# Nanobody variants against a mannose-6-phosphate isomerase

The target was a mannose-6-phosphate isomerase from Synechococcales, possibly a single domain of the protein. The site consisted of β-strands and their adjoining loops.

Target sequence: MALETRQNRPWGWFEILGAADGYLVKRLCIHAGQRISLQRHNHRDEHWLVVAGQGELECDGQVIVAGPGTSLAVPRRAVHRISAGASDLILVEVQLGAPLSETDIERLADDYGRSIP

Starting nanobody (VHH) sequence: QVQLVESGGGLVQAGGSLRLSCAASGRTFSINAMGWFRQAPGKEREFVAAILLSTGFTYYADSVKGRFTISRDNAKNTVYLQMNSLKPEDTAVYYCAANVRINGILRHGSSYDYWGQGTQVTVSS

The two are predicted to dock like this:
């Protein structure tokens, strides 16, 4: 099950649950009141499924109030963001594409002062 | 089980400002988001702005970005719409709305379960 140790970020953490040709599966935890950067990727689509907590999912300007069972597909190059509400938000993300890289990211806005190209 | 009451509408000259208020009462703990919509005569109701009550995150229609600001009080039972640089095309009845369900799309009126009575905003040239 645990392929890698948990990777911490200012908004929470993620861990890689599995990977093979053309896909990668993550579990993400976004701590209450936090959100990931507004971002996009060149080489992957993402599919999100919320498993615990409440928050919102944003893709190309559409924002969905999310709870357990809410899902959203994010095409490559789509501008997206995930935000946690009053409690930690936990979701599973499936990435589809090639190459799959943690450096394939363009941040458009960030609460934590990280690089914006 | 949630009641919404708008106030602060009126007549204002182009370039002017108004501040709308929406007070929520009843089962307010169930509210995930509050939003403002508007409807001009002969037009469909359109999204203006929304705020998530747990975090204060805000969302705006493109037509109002930079001019309108949605905010909330510390008690989270009242939201405000500060409208600056008003234009005649902002003339409409403004409605406050509340979302209490998941899977709702914030920009879509169908995702809001409770609505206020509306307040008229008229911007003269």
């Amino acid at each position: 099950m645990a392929l890698e140790t948990r990777q911490n970020r200012p908004w929470g953490w993620f861990e890689i649950l599995g990977a093979a040709d053309g896909y990668l599966v993550k579990r993400l935890c976004i701590h209450a009141g936090q959100r990931i950067s507004l971002q996009r990727h060149n080489h992957r689509d993402e599919h999100w499924l919320v498993v615990a907590g409440q928050g919102e999912l944003e893709c190309d300007g559409q924002v969905i109030v999310a709870g357990p069972g809410t899902s959203l597909a994010v095409p490559r190059r789509a501008v997206h963001r995930i935000s946690a509400g009053a409690s930690d938000l936990i979701l599973v993300e499936v990435q589809l594409g090639a190459p799959l890289s943690e450096t394939d990211i363009e941040r458009l806005a960030d609460d934590y002062g990280r690089s914006i190209p | 089980q949630v009641q919404l009451v708008e106030s602060g509408g009126g007549l204002v000259q182009a370039g002017g400002s108004l501040r709308l208020s929406c007070a929520a009462s009843g089962r307010t703990f169930s509210i995930n988001a509050m939003g403002w919509f508007r409807q001009a005569p002969g037009k469909e109701r359109e999204f203006v702005a929304a705020i998530l009550l747990s975090t204060g995150f805000t969302y705006y229609a493109d037509s109002v970005k930079g001019r309108f600001t949605i905010s909330r009080d510390n008690a989270k039972n009242t939201v405000y719409l500060q409208m600056n640089s008003l234009k005649p095309e902002d003339t409409a009845v403004y409605y406050c709305a509340a979302n209490v369900r998941i899977n709702g799309i914030l920009r879509h009126g169908s995702s809001y379960d409770y609505w206020g009575q509306g307040t008229q905003v008229t911007v003269s040239s």

All structures and outcomes described here were computed, and none was checked by experiment. Numbering runs sequentially along each chain and follows no antibody scheme.

In the starting complex, the binder's CDR3 lay along a target strand, making backbone hydrogen bonds with target V63 and V65. CDR1 also touched V65, while CDR2 met target R35, E56, V63, S83, G85 and A86. Each variant was made from, and compared with, the best design so far, called the template.

## CDR2 aromatics and their neighbours

The first variant combined F57→Y in CDR2 with R107→I in CDR3 and scored far below the template. Binder F57 had rested against target R35 and S83, and R107 had hydrogen-bonded to the backbone of target G61. The variant could not be placed reliably on the target, and neither edit could be blamed individually. Both were dropped.

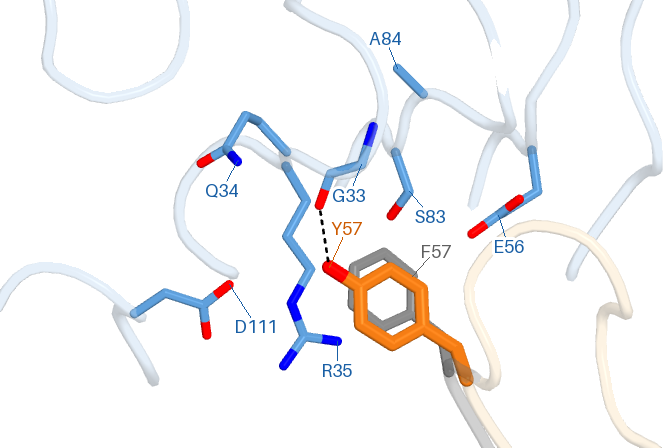
F57→Y near target R35, E56 and S83, with the old side chain in gray, the new one in orange and target residues in blue. Here and below, any dashes link polar atoms that lie close in one sampled model; a bond that most other predictions lack is treated as absent in the text.

Y59→T in CDR2 gave a much poorer predicted binder and was discarded. The tyrosine had hydrogen-bonded to target E56 and leaned on target V63, whereas the variant had no dependable pose. Threonine also carries a hydroxyl, but was probably too short to serve both partners.

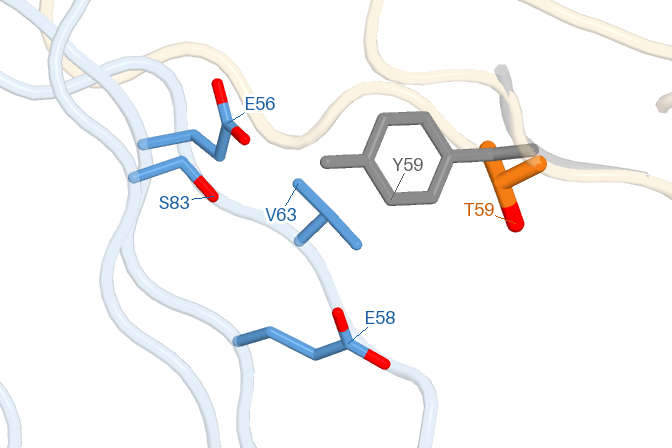
Y59→T, with the variant laid onto the earlier pose, beside target E56, E58 and V63.

With N32→L in CDR1 and F57→Y together, the design scored above the template and replaced it. Binder L32 touched target V65 as the asparagine had, but offered the valine a nonpolar partner. Y57 kept the contacts with target R35 and S83, added a hydrogen bond to R35 and reached E56. Nearby, binder L52 met target V65 and T55 met target E56, while the S54–T55 pair left target G85 and A86. The gain could not be divided between the two edits.

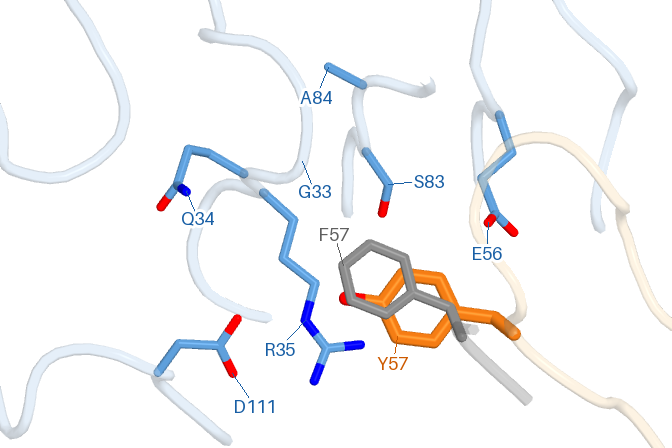
F57→Y among target G33, R35, E56 and S83.

## CDR3 along the target strand

N99→I made a better predicted binder and was carried forward. The asparagine had only grazed target V65, and isoleucine settled against it. With binder L32 on the same valine, the benefit plausibly came from covering a hydrophobic side chain more completely.

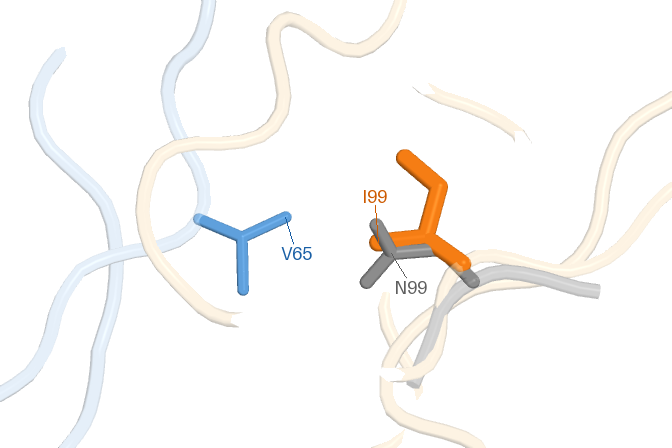
N99→I beside target V65.

The paired edits I102→G and G104→L fell far below the template and were not kept. Binder I102 had covered target A66 and G67, and G104 had made a backbone hydrogen bond with target V65. No reliable complex emerged for the variant. Removing the isoleucine side chain may have cost packing, or leucine may have crowded the paired backbones, but the two effects were not separated.

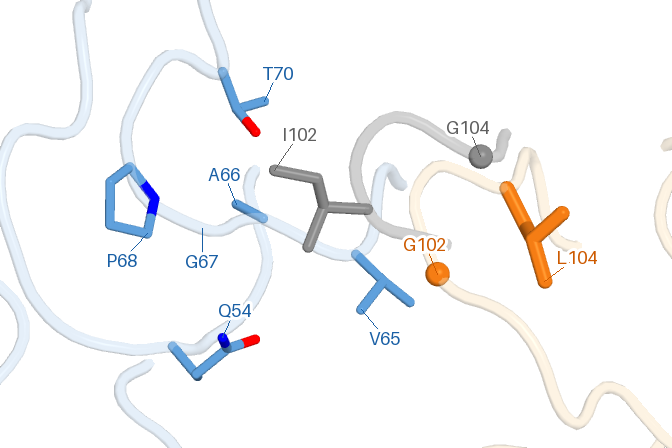
I102→G and G104→L near target V65, A66 and G67.

N103→G scored about level with the template, which stayed in place. Glycine gave up the asparagine's hydrogen bond and packing with target T70 but preserved the backbone bond to target V65. Elsewhere, binder T55 gained contact with target G55. The side-chain contacts with T70 therefore seemed dispensable.

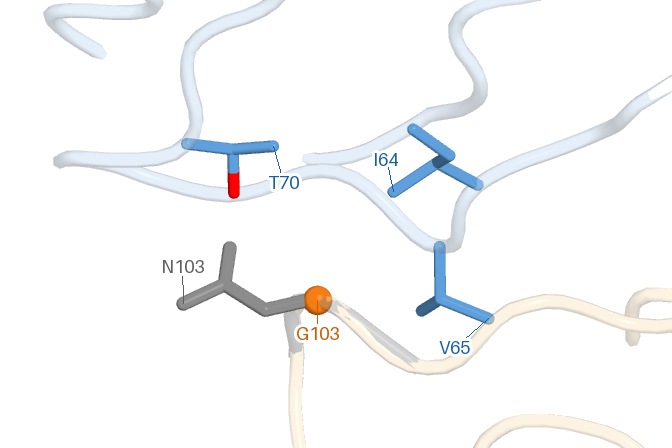
N103→G next to target I64, V65 and T70.

R107→K made no appreciable difference to the prediction, and arginine was retained. Both side chains hydrogen-bonded to the backbone of target G61. Lysine is also long, positively charged and able to donate to a carbonyl, which probably made it an adequate substitute.

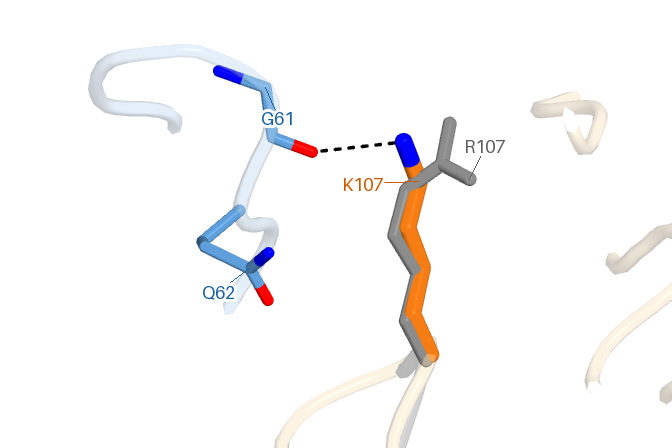
R107→K beside target G61 and Q62.

## Around target E56 and V65

T55→Y in CDR2 produced a far poorer predicted binder and was rejected. Threonine had both pressed against target E56 and hydrogen-bonded to it, whereas tyrosine lay against target G33. Binder Y57 also lost its hydrogen bond to target R35, and Y59 its packing with E56. The large ring apparently could not stand in for a compact hydroxyl side chain, and unsettled its neighbours.

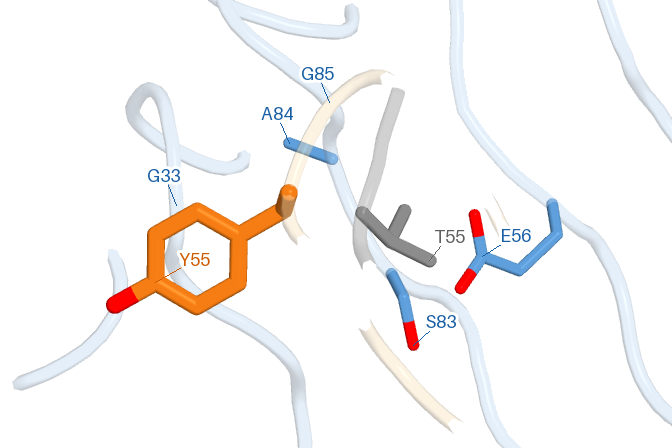
T55→Y among target G33, E56, S83 and G85.

L52→G, also in CDR2, scored above the template and became the new one. Leucine had contacted target E56 and V65, while glycine scarcely reached E56. Binder T55 now touched target G55, and Y57 moved its hydrogen bond from target R35 to the backbone of target G33. Removing the side chain may have let CDR2 seat more comfortably, outweighing the direct contacts lost.

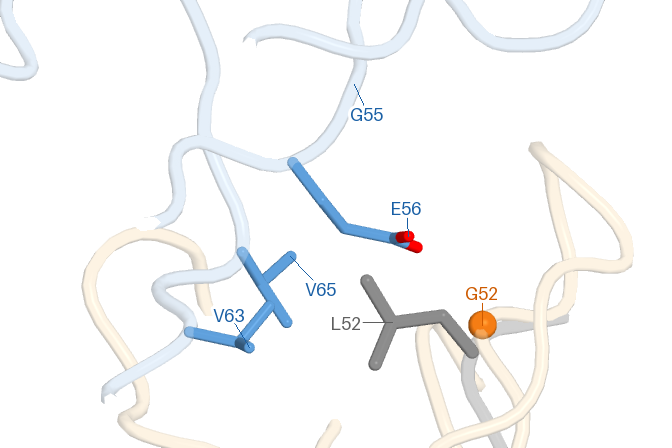
L52→G near target G55, E56 and V65.

I99→Y in CDR3 dropped the design far below the template, so isoleucine stayed. Both residues lay against target V65, and the contacts did not explain the loss. One possibility was that the space suited a medium aliphatic side chain better than a long ring with a polar tip.

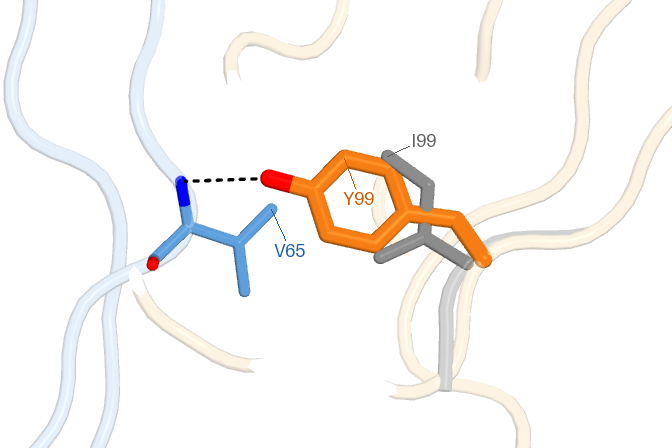
I99→Y beside target V65.

## CDR2 and the C-terminal side of CDR3

A variant carrying Y57→F and R107→P was a much poorer predicted binder and was set aside. In the template, Y57 had hydrogen-bonded to the backbone of target G33, and R107 to that of target G61. Neither new side chain could donate such a bond, and no trustworthy pose was found. Proline could also have distorted CDR3 next to the paired backbone of L106, although this variant alone did not identify the cause.

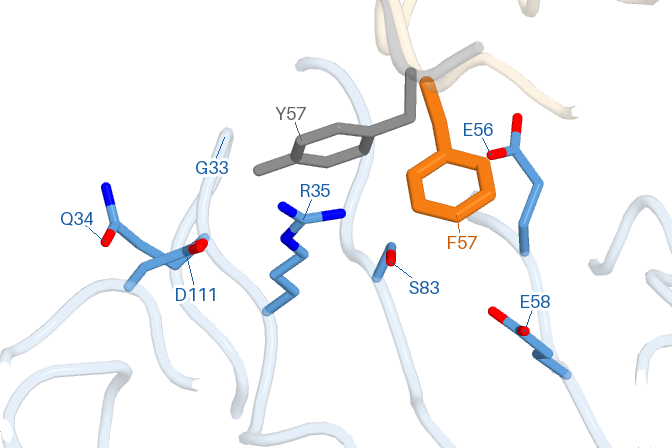
Y57→F, with the variant laid onto the earlier pose, near target G33, R35 and S83.

L106→Q scored below the template and was not adopted. Leucine had covered both target V63 and V65. Glutamine kept the packing and backbone bond with V63 and gained a hydrogen bond to target E56, but it lost V65 and the pose shifted. The new polar contact apparently did not repay the loss of a nonpolar side chain spanning the two valines.

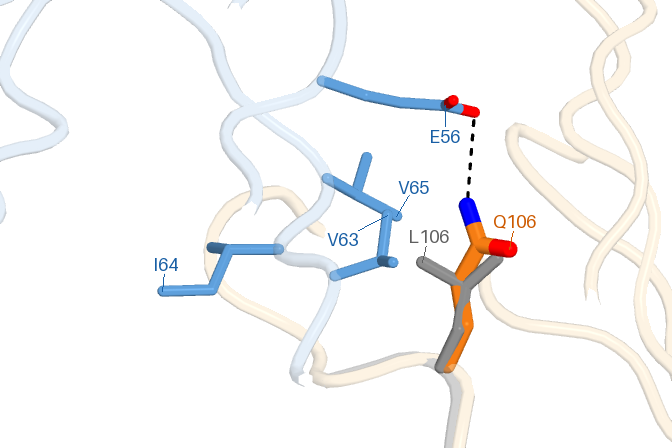
L106→Q among target E56, V63 and V65.

Combining T55→G with Y59→N gave a far poorer predicted binder, and the template was unchanged. Both original residues had hydrogen-bonded to target E56, and neither replacement held a steady target contact. The binder shifted, bringing its L53 against target G55 and E56, with a bond from its backbone to E56. Binder L32 came off target V65, and Y57 off target G33 and R35. The original pair seemed to help position the wider interface, though their separate shares were unresolved.

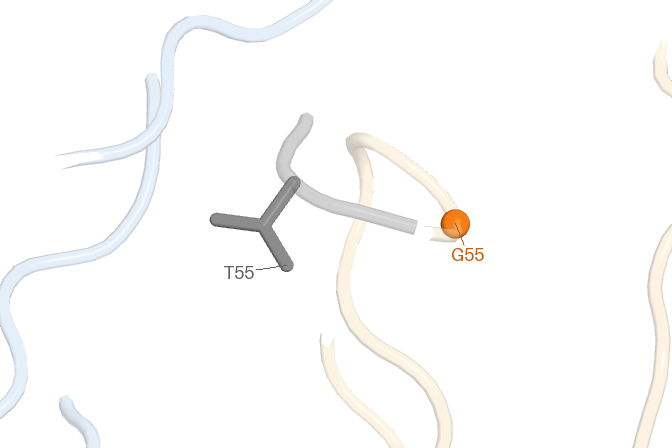
T55→G, with the old binder laid onto the new pose and no target residue close enough to be drawn.

Y57→F by itself roughly matched the template, which kept its tyrosine. Phenylalanine lost the hydrogen bond to target G33 but still rested on target R35 and S83, so the hydroxyl appeared to add little. By inference, the edits at binder position 107 were the likelier cause of the large losses when 57 and 107 changed together. Likewise, N32→L may have supplied the earlier paired gain, though it was never tried alone.

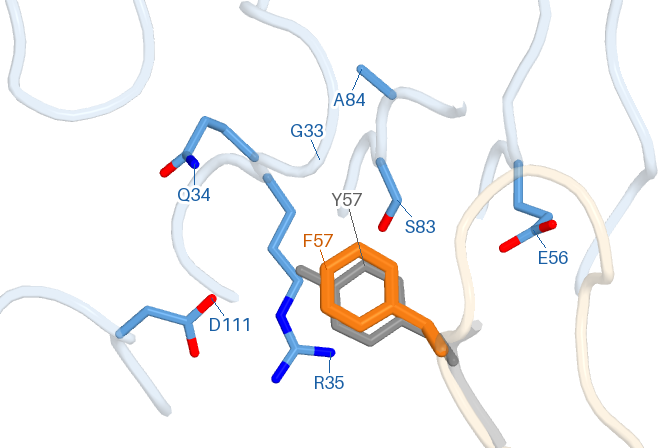
Y57→F among target G33, R35, E56 and S83.

Y59→L was a poorer predicted binder and was dropped. Leucine still touched target V63 but lost both the hydrogen bond and the packing with target E56. Binder Y57 exchanged target G33 and R35 for E58 and V63, T55 left target G55, and S54 met target G85. The loss was smaller than with threonine in an earlier template, suggesting that nonpolar bulk did part of the tyrosine's job while a hydroxyl reaching E56 did more.

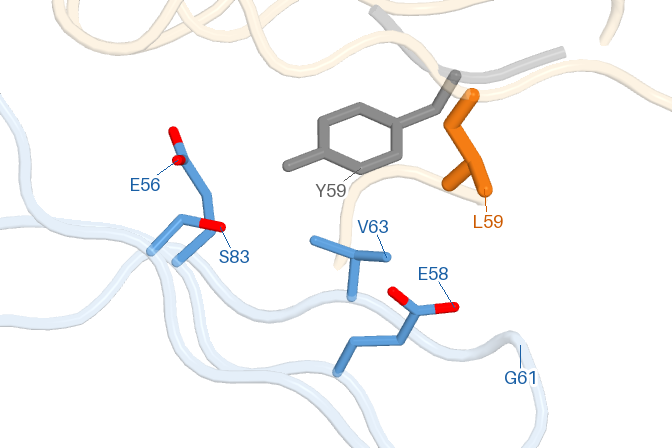
Y59→L near target E56, E58 and V63.

R107→K, now in the template containing G52, again scored about the same and was not carried forward. Lysine preserved the hydrogen bond to the backbone of target G61, supporting the idea that either long, basic side chain could serve.

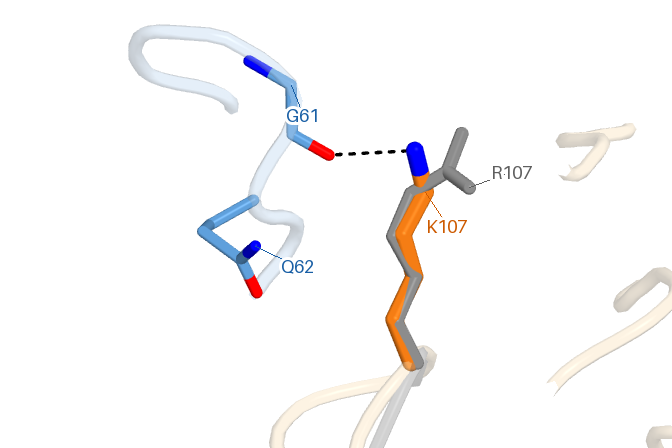
R107→K next to target G61 and Q62.

## CDR1

L32→Y left the prediction essentially unchanged, and leucine was retained. Tyrosine stayed against target V65 and also reached target Q54, while binder N103 lost its packing with target T70. Unlike position 99, which faced the same valine, position 32 seemed to have room for a ring.

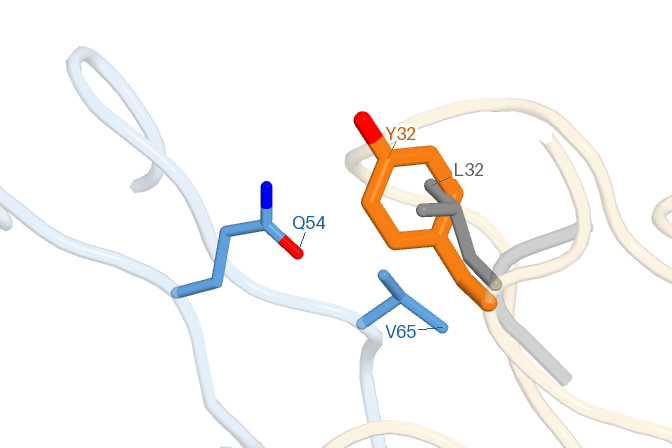
L32→Y beside target Q54 and V65.

## The whole interface

The best design carried N32→L, L52→G, F57→Y and N99→I. It was a far better predicted binder than the starting nanobody, with a confidently modelled interface. Alongside the contacts already described, binder S54 made a backbone-to-backbone hydrogen bond with target A86, and binder H108 hydrogen-bonded to target Q62.

Final nanobody sequence: QVQLVESGGGLVQAGGSLRLSCAASGRTFSILAMGWFRQAPGKEREFVAAIGLSTGYTYYADSVKGRFTISRDNAKNTVYLQMNSLKPEDTAVYYCAAIVRINGILRHGSSYDYWGQGTQVTVSS

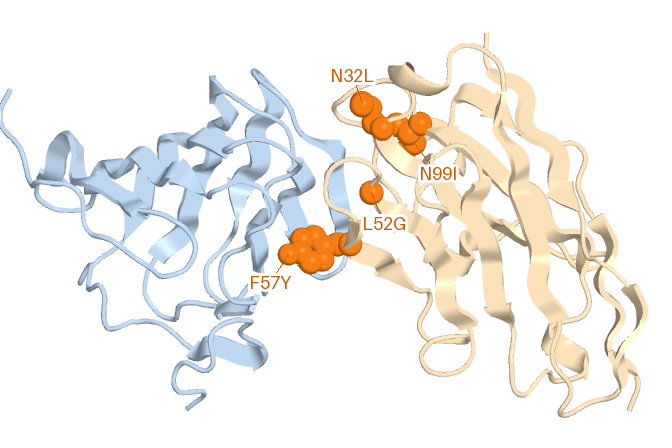
The final complex, with the target in pale blue, the binder in pale orange and the side chains that differ from the start as orange spheres.

The predictions favored a binder that paired the backbone of CDR3 positions 103, 104 and 106 with target V63 and V65, and covered those valines with nonpolar side chains. That meant leucine or tyrosine at binder position 32, isoleucine at 99 and leucine at 106. Arginine or lysine at 107 supplied the bond to target G61, while the side chain at 103 was dispensable. In CDR2, they favored T55 and Y59 as hydrogen-bond partners for target E56, either tyrosine or phenylalanine at 57 against target R35 and S83, and glycine over leucine at 52.

They argued against tyrosine at binder positions 55 or 99, shorter side chains at 59 and glutamine at 106. Replacing I102 and G104 together, or putting isoleucine or proline at 107, also looked best avoided, although that evidence came only from paired edits.